# Minibinder design against a Carnobacteriaceae heavy metal-binding domain-containing protein

Target sequence: MMLLTTTEHVVGYTIQKYCDVVFGEMMGFVEGLVDVAMDETELSDIREAAYLEMCMKASDLDANGIIGIRVHYQLLACGKVFVSCCGTAVKIEKA

Starting binder, 85 residues: VREIDYETIRKRYETLVALQRAKEEMAGDPVLRPVIRVLGRYRDSLDELLDDLARALANSRNPRVRAALGRAIRMVSELRERQRQ

Predicted complex (target, then binder):
Amino acid sequence: MMLLTTTEHVVGYTIQKYCDVVFGEMMGFVEGLVDVAMDETELSDIREAAYLEMCMKASDLDANGIIGIRVHYQLLACGKVFVSCCGTAVKIEKA
Amino acid sequence: VREIDYETIRKRYETLVALQRAKEEMAGDPVLRPVIRVLGRYRDSLDELLDDLARALANSRNPRVRAALGRAIRMVSELRERQRQ
């Protein structure tokens, strides 16, 4: 199990080790342009894939948490969206 | 704070990547837009996605659309079988 947060700490946990910075990236196609294409579910799937890639990289470092998560979006031509996530892979323990 | 178990991470990642690849292959042909839309309705159940694809195939008359739906069904079925092991 892995804990994910945008914050620098998780209440009730202490950081035992800072493992490394981890990234996840996904380019995806969002059908349609505007409000219909921005049906949150399609964009959310692209973000989720980037998020999960980041998680897999943290898992490879034997981390059980990612803190300080940031998400970036870049709109590209022809309905493509690029999503990048980054965060700090950590080992945390209940305090 | 979000919690995710490791098996869910791998399976869900593989599914989302496969679906995005399929959508990108179809994006160049406007006739295939309905297939992209069915793939875009995936949430967390490959069984539900296969049902949606099968219904779309049953209601489609265009040969290129039907062929694309057939390929999508095969791809999703293979993915589901791999994830059940």

The site spans the target's N-terminal strand (Met2 to Thr5), a helical stretch from Asp39 to Met56, and a strand and loop from Met26 to Val34. The starting binder pairs a short strand with the target's N-terminal strand, lays its first helix along the target's helical stretch, and reaches the loop with its second helix.

All structures and binding outcomes here come from computation, not measurement. Each trial alters the reference, meaning the best design so far, and is compared with it.

## 1. Gly40Arg

This trial models Gly40Arg, which appears to enhance binding. Glycine in the binder's second helix only grazes target Thr41, whereas arginine forms a salt bridge with target Glu42. A long, positive side chain plausibly suits this acidic region. Binder Gln20 also gains contact with target Ile46, and the variant becomes the reference.

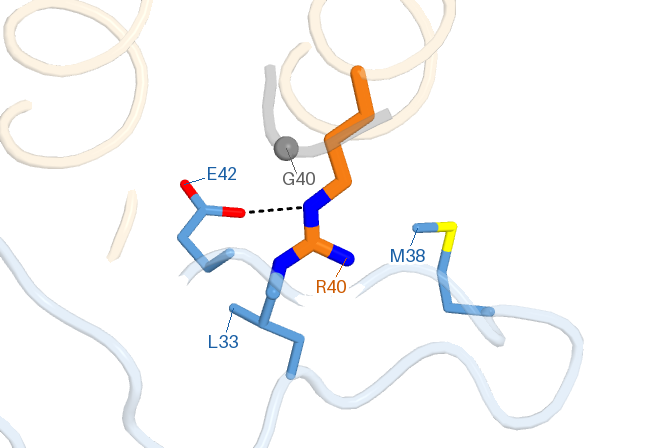
Gly40Arg near target Leu33, Met38 and Glu42, with the old residue in gray, the new one in orange and the target in blue. Only one of the repeated predictions is pictured each time, with dashes for its possible hydrogen bonds; the description keeps to bonds found in a majority of the models.

## 2. Arg2Lys and Gln20Asn

With Arg2Lys and Gln20Asn, the complex is predicted to weaken sharply. Lysine keeps the strand's backbone hydrogen bond to target Leu4 but loses arginine's salt bridge to Glu48 and its packing against Leu4 and Tyr51. In the first helix, the shorter Asn20 trades contact with target Met26 and Ile46 for a hydrogen bond to the Met27 backbone. Either loss could matter, and neither substitution is kept.

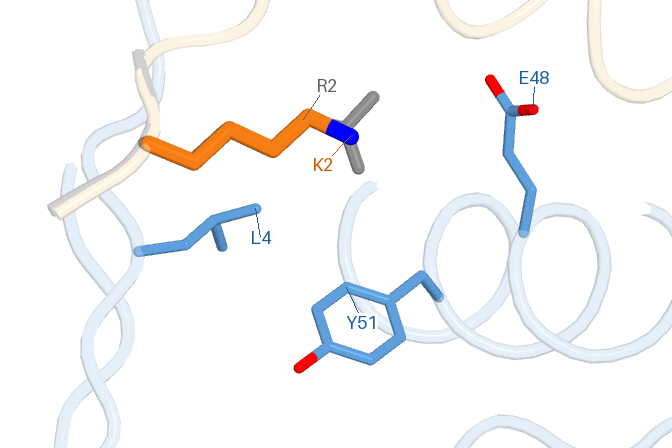
Arg2Lys beside target Leu4, Glu48 and Tyr51.

## 3. Tyr6Leu and Arg43Pro

The Tyr6Leu, Arg43Pro variant's predicted affinity sinks below the reference's. Tyr6, at the start of the first helix, hydrogen-bonds to the backbone of target Met1 and Ala63, while leucine only rests against Met2. Losing those bonds may be the cost. Loop position 43 has no lasting target contact either way, but proline could affect the binder's shape. Both are dropped.

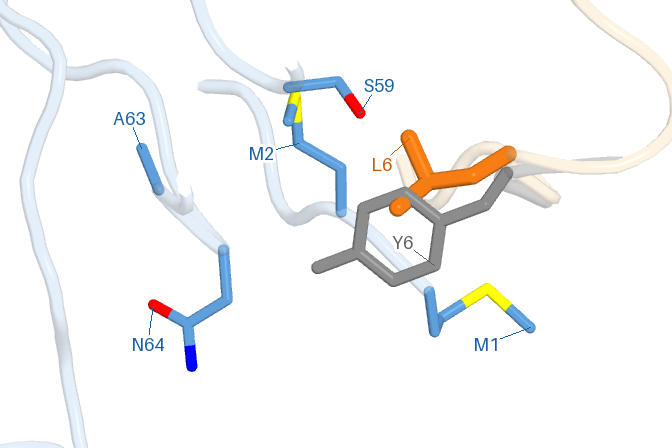
Tyr6Leu near target Met1, Met2, Ser59 and Ala63.

## 4. Val17Tyr

Val17Tyr is modeled next, and it appears to impair binding. Valine in the first helix just brushes target Met26, and tyrosine packs against it. The contacts do not explain why the fuller packing fares worse. Valine stays.

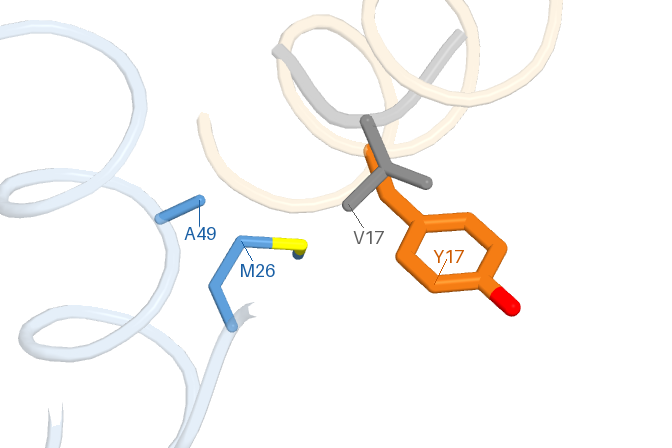
Val17Tyr beside target Met26 and Ala49.

## 5. Glu24Met and Arg43Lys

With Glu24Met and Arg43Lys, the modeled complex holds about as well as before. Glu24 in the first helix touches target Phe29 and hydrogen-bonds to its backbone. Methionine gives up that bond but spreads across target Met27, Gly28, Phe29 and Lys80, perhaps an even exchange. Position 43 again makes no stable contact, and the reference stands.

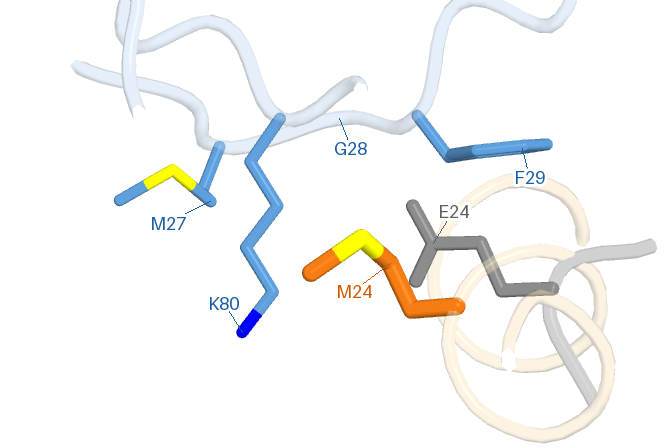
Glu24Met with target Met27, Gly28, Phe29 and Lys80.

## 6. Gln20Ile

The Gln20Ile variant's predicted affinity rises above the reference's. Glutamine touches target Met26 and Ile46, while isoleucine keeps only Ile46, and neighboring binder Arg21 gains a hydrogen bond to the target's Met27 backbone. A nonpolar side chain may match Ile46 better than an amide does, and the new bond may contribute. Ile20 is carried forward.

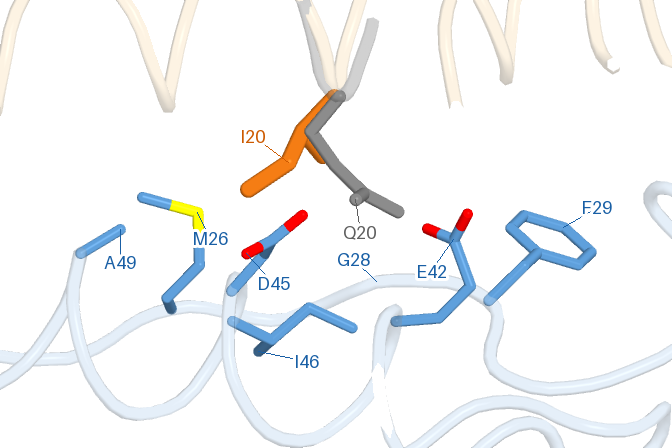
Gln20Ile among target Met26, Phe29, Asp45 and Ile46.

## 7. Val1Leu and Leu16Tyr

Modeled together, Val1Leu and Leu16Tyr appear to impair binding. The binder's first residue shifts from target Leu3 to Val10. In the first helix, Tyr16 retains leucine's contacts with target Asp45 and Glu48 and adds Ala49 and Leu52. Elsewhere, binder Arg40 loses a salt bridge to target Asp39. The larger ring may nudge the binder out of position, though the two substitutions cannot be separated. Neither is kept.

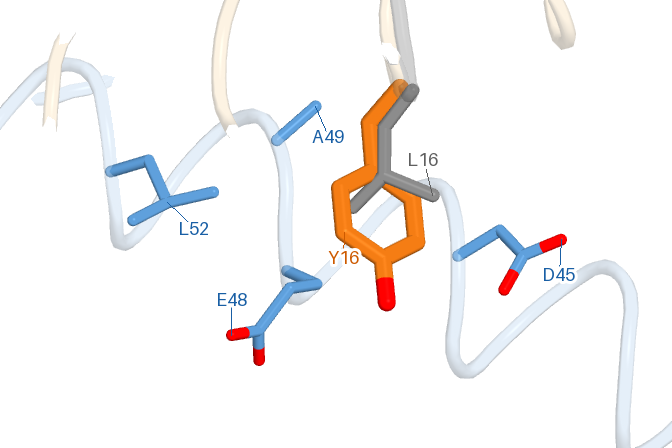
Leu16Tyr facing target Asp45, Glu48, Ala49 and Leu52.

## 8. Leu16Asp

Owing to Leu16Asp, the predicted complex weakens greatly. Leucine lies against target Asp45 and Glu48, but aspartate scarcely reaches the target helix. It probably both removes packing and brings a negative charge close to two others. Binder Tyr6 and Tyr13 also lose contacts, and Leu16 stays.

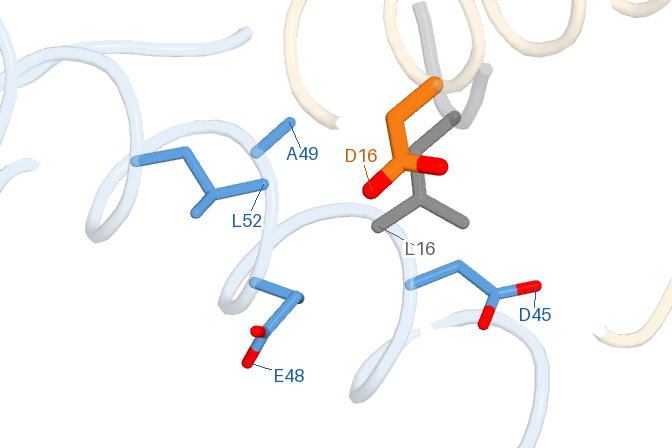
Leu16Asp facing target Asp45, Glu48, Ala49 and Leu52.

## 9. Ile20Gln and Arg40Asp

The Ile20Gln, Arg40Asp variant's predicted affinity falls far below the reference's. Gln20 touches target Met26 instead of Ile46, and the hydrogen bond from binder Arg21 disappears. Asp40 forfeits arginine's salt bridges to target Asp39 and Glu42 and its packing on Val34. The return to glutamine undoes an earlier gain, and charge repulsion at position 40 likely compounds that. Both are dropped.

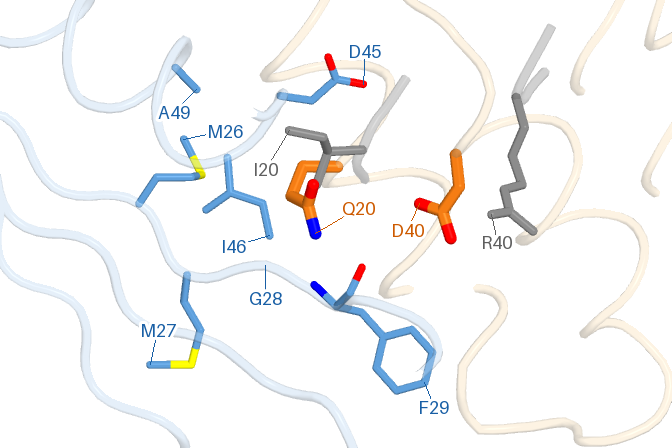
Arg40Asp and Ile20Gln, with target residues including Met26, Asp45 and Ile46.

## 10. Tyr13Phe

This trial models Tyr13Phe, which appears to leave binding essentially unaffected. Both rings sit in the first helix against target Ala49, Leu52, Glu53 and Met56. Only the hydrogen bond to Glu53 is lost, suggesting that the hydroxyl adds little. The reference keeps tyrosine.

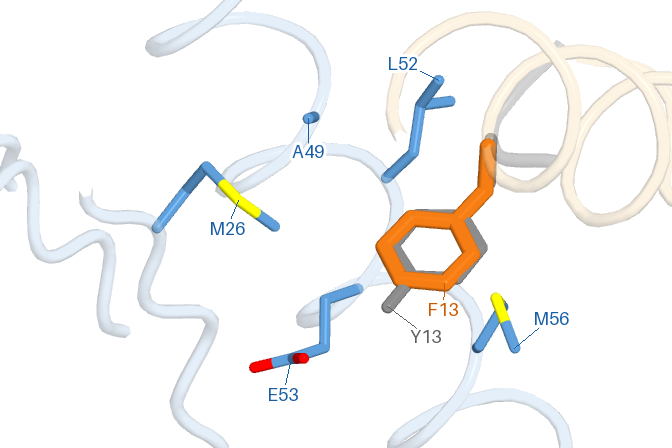
Tyr13Phe against target Ala49, Leu52, Glu53 and Met56.

## 11. Ile20Val and Arg40Tyr

With Ile20Val and Arg40Tyr, the complex is expected to weaken sharply. Valine keeps target Ile46 and adds Met26 and Asp45. Tyr40 touches target Thr41 and Glu42 and hydrogen-bonds to the Glu42 backbone, but cannot replace arginine's salt bridges. Binder Lys23 also loses its bridge to Glu42, although Arg43 gains one to target Asp45. Lost charge pairing is a plausible cause, but valine is not tested alone. Neither is kept.

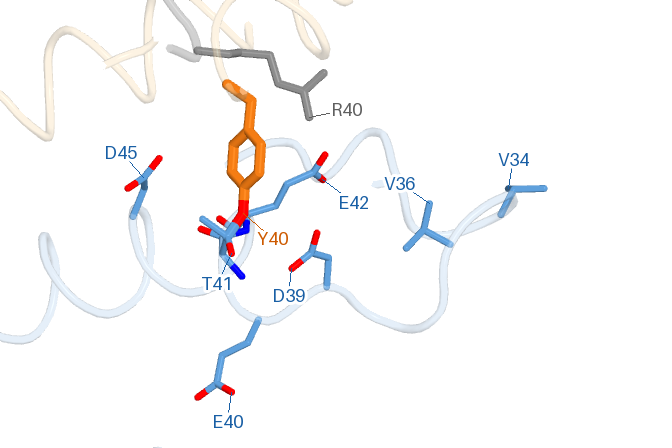
Arg40Tyr near target Val34, Asp39, Thr41 and Glu42.

## 12. Ile9Leu and Leu57Ala

The Ile9Leu, Leu57Ala variant probably binds less well than the reference in the model. Position 9 in the first helix meets target Cys55 and Met56 with either side chain, and position 57 in the third helix has no persistent target contact. The contacts leave the decline unexplained, though alanine might loosen the binder's own fold. Both are dropped.

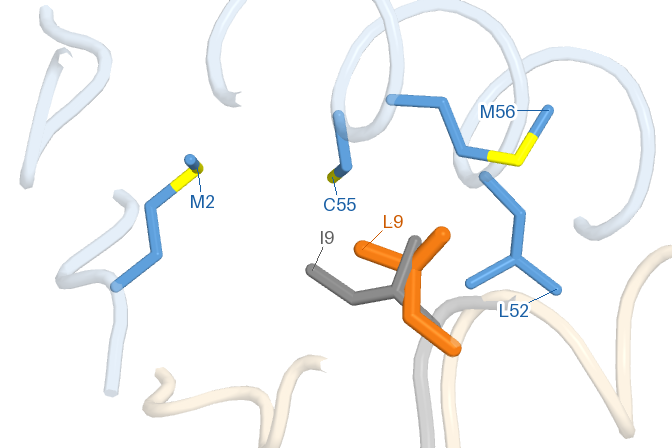
Ile9Leu near target Met2, Leu52, Cys55 and Met56.

## 13. Asp5Pro and Tyr6Asp

Modeled together, Asp5Pro and Tyr6Asp appear to enhance binding. Pro5, in the loop after the binder's strand, touches target Met1 as aspartate did. Asp6 gives up tyrosine's contacts with target Ser59 and Ala63 but hydrogen-bonds to the backbone of both Met1 and Met2. Together with trial 3, this suggests that backbone hydrogen bonding matters more here than bulk. Proline may also stiffen the junction, so the credit belongs to the pair, and both enter the reference.

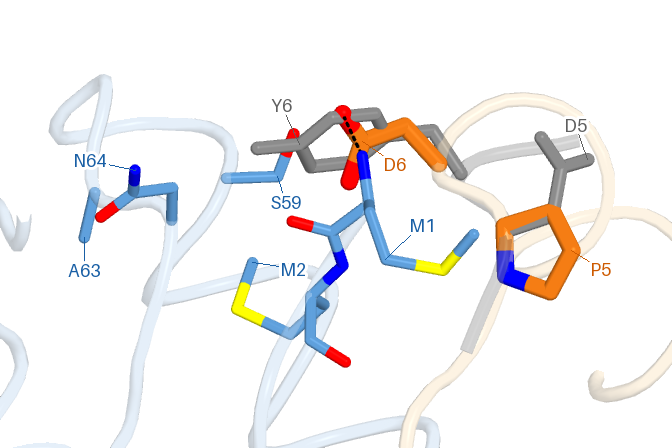
Tyr6Asp and Asp5Pro near target Met1, Met2, Ser59 and Ala63.

## 14. Ala27Arg and Asp44Gly

With Ala27Arg and Asp44Gly, the predicted complex remains about as strong. Alanine in the first helix only skims target Gly32 and Leu33, while arginine reaches Phe29 and forms a salt bridge with Glu31. Loop position 44 makes no regular contact. Losses elsewhere, including the bridge from binder Arg40 to target Asp39, may offset the gain. The reference is unchanged.

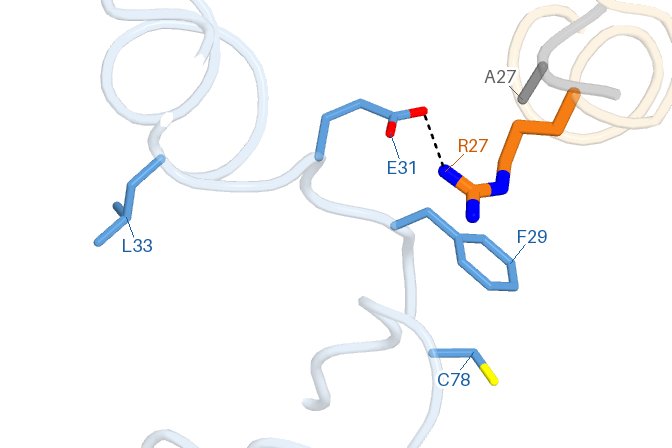
Ala27Arg near target Phe29, Glu31 and Leu33.

## 15. Glu3Ala

The Glu3Ala variant's predicted affinity stays roughly level with the reference's. Both side chains in the binder's strand touch target Met1, so the carboxylate seems dispensable. Binder Arg2 loses its packing on target Leu4 without evident cost. Glu3 stays.

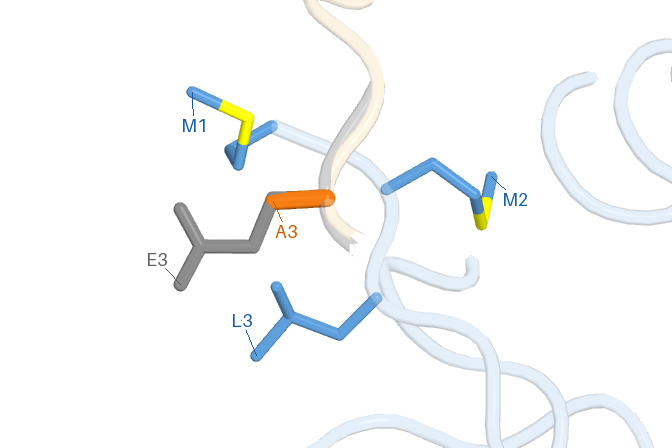
Glu3Ala beside target Met1, Met2 and Leu3.

## 16. Arg2His and Arg40Lys

This trial models Arg2His with Arg40Lys, and the pair appears to impair binding. Histidine preserves the backbone bond to target Leu4 but not the packing there or the salt bridge to Glu48. Lys40 touches target Glu42 yet bridges to neither it nor Asp39. Arginine's reach and broad charged tip may matter at both positions, though their shares are unknown. Both arginines stay.

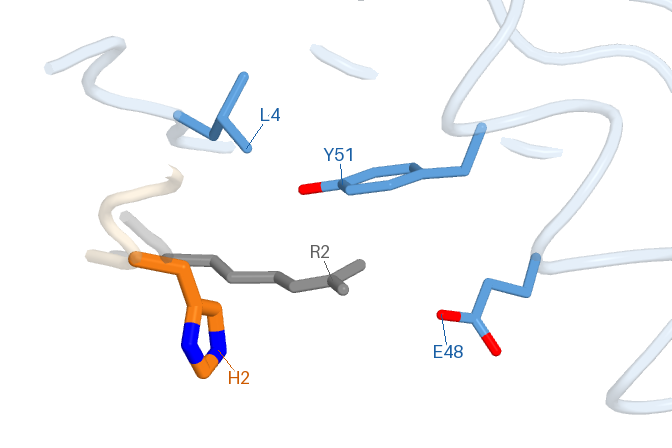
Arg2His beside target Leu4, Glu48 and Tyr51.

## 17. Glu3Arg

With Glu3Arg, the modeled complex holds much as before. Arginine keeps the contact with target Met1 and adds Leu3. Negative, neutral and positive residues all fare alike here, suggesting that charge matters little. The substitution is not adopted.

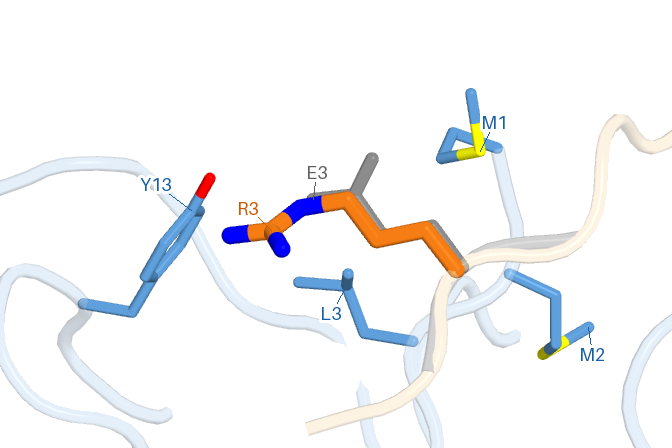
Glu3Arg near target Met1, Met2, Leu3 and Tyr13.

## The final design

The best design is the variant from trial 13, carrying Asp5Pro, Tyr6Asp, Gln20Ile and Gly40Arg. It is predicted to bind far better than the starting binder, with a confidently modeled interface.

Final sequence: VREIPDETIRKRYETLVALIRAKEEMAGDPVLRPVIRVLRRYRDSLDELLDDLARALANSRNPRVRAALGRAIRMVSELRERQRQ

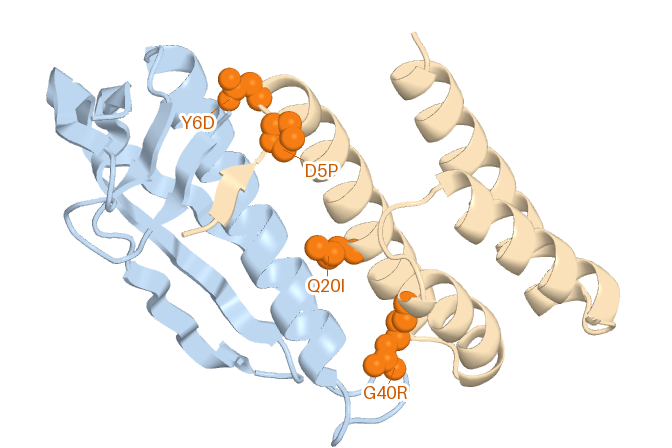
The final complex, with the target in pale blue, the binder in pale orange and the side chains that differ from the start as orange spheres.

## What the target wants

At the target's N-terminus, the predictions favor strand pairing through binder Arg2 and Ile4, followed by the Pro5 and Asp6 pair, with Asp6 bonding to the target backbone. Along the target helix, they favor nonpolar packing: Ile9 against Cys55 and Met56, an aromatic ring at binder position 13, leucine at 16, and Ile20 against Ile46.

The target's acidic residues are met by positive side chains: binder Arg2 and Arg12 at Glu48, Lys23 at Glu42 and Asp45, and Arg40 at Asp39 and Glu42. Every variant replacing Arg2 or Arg40 is predicted to bind worse, even with lysine, though each carries a second substitution.

The predictions argue against aspartate at binder position 16, tyrosine at 17 and, less directly, aspartate at 40 and tyrosine at 16. Position 3 is tolerant, and added contacts at 24 and 27 bring no clear gain in the pairs tried.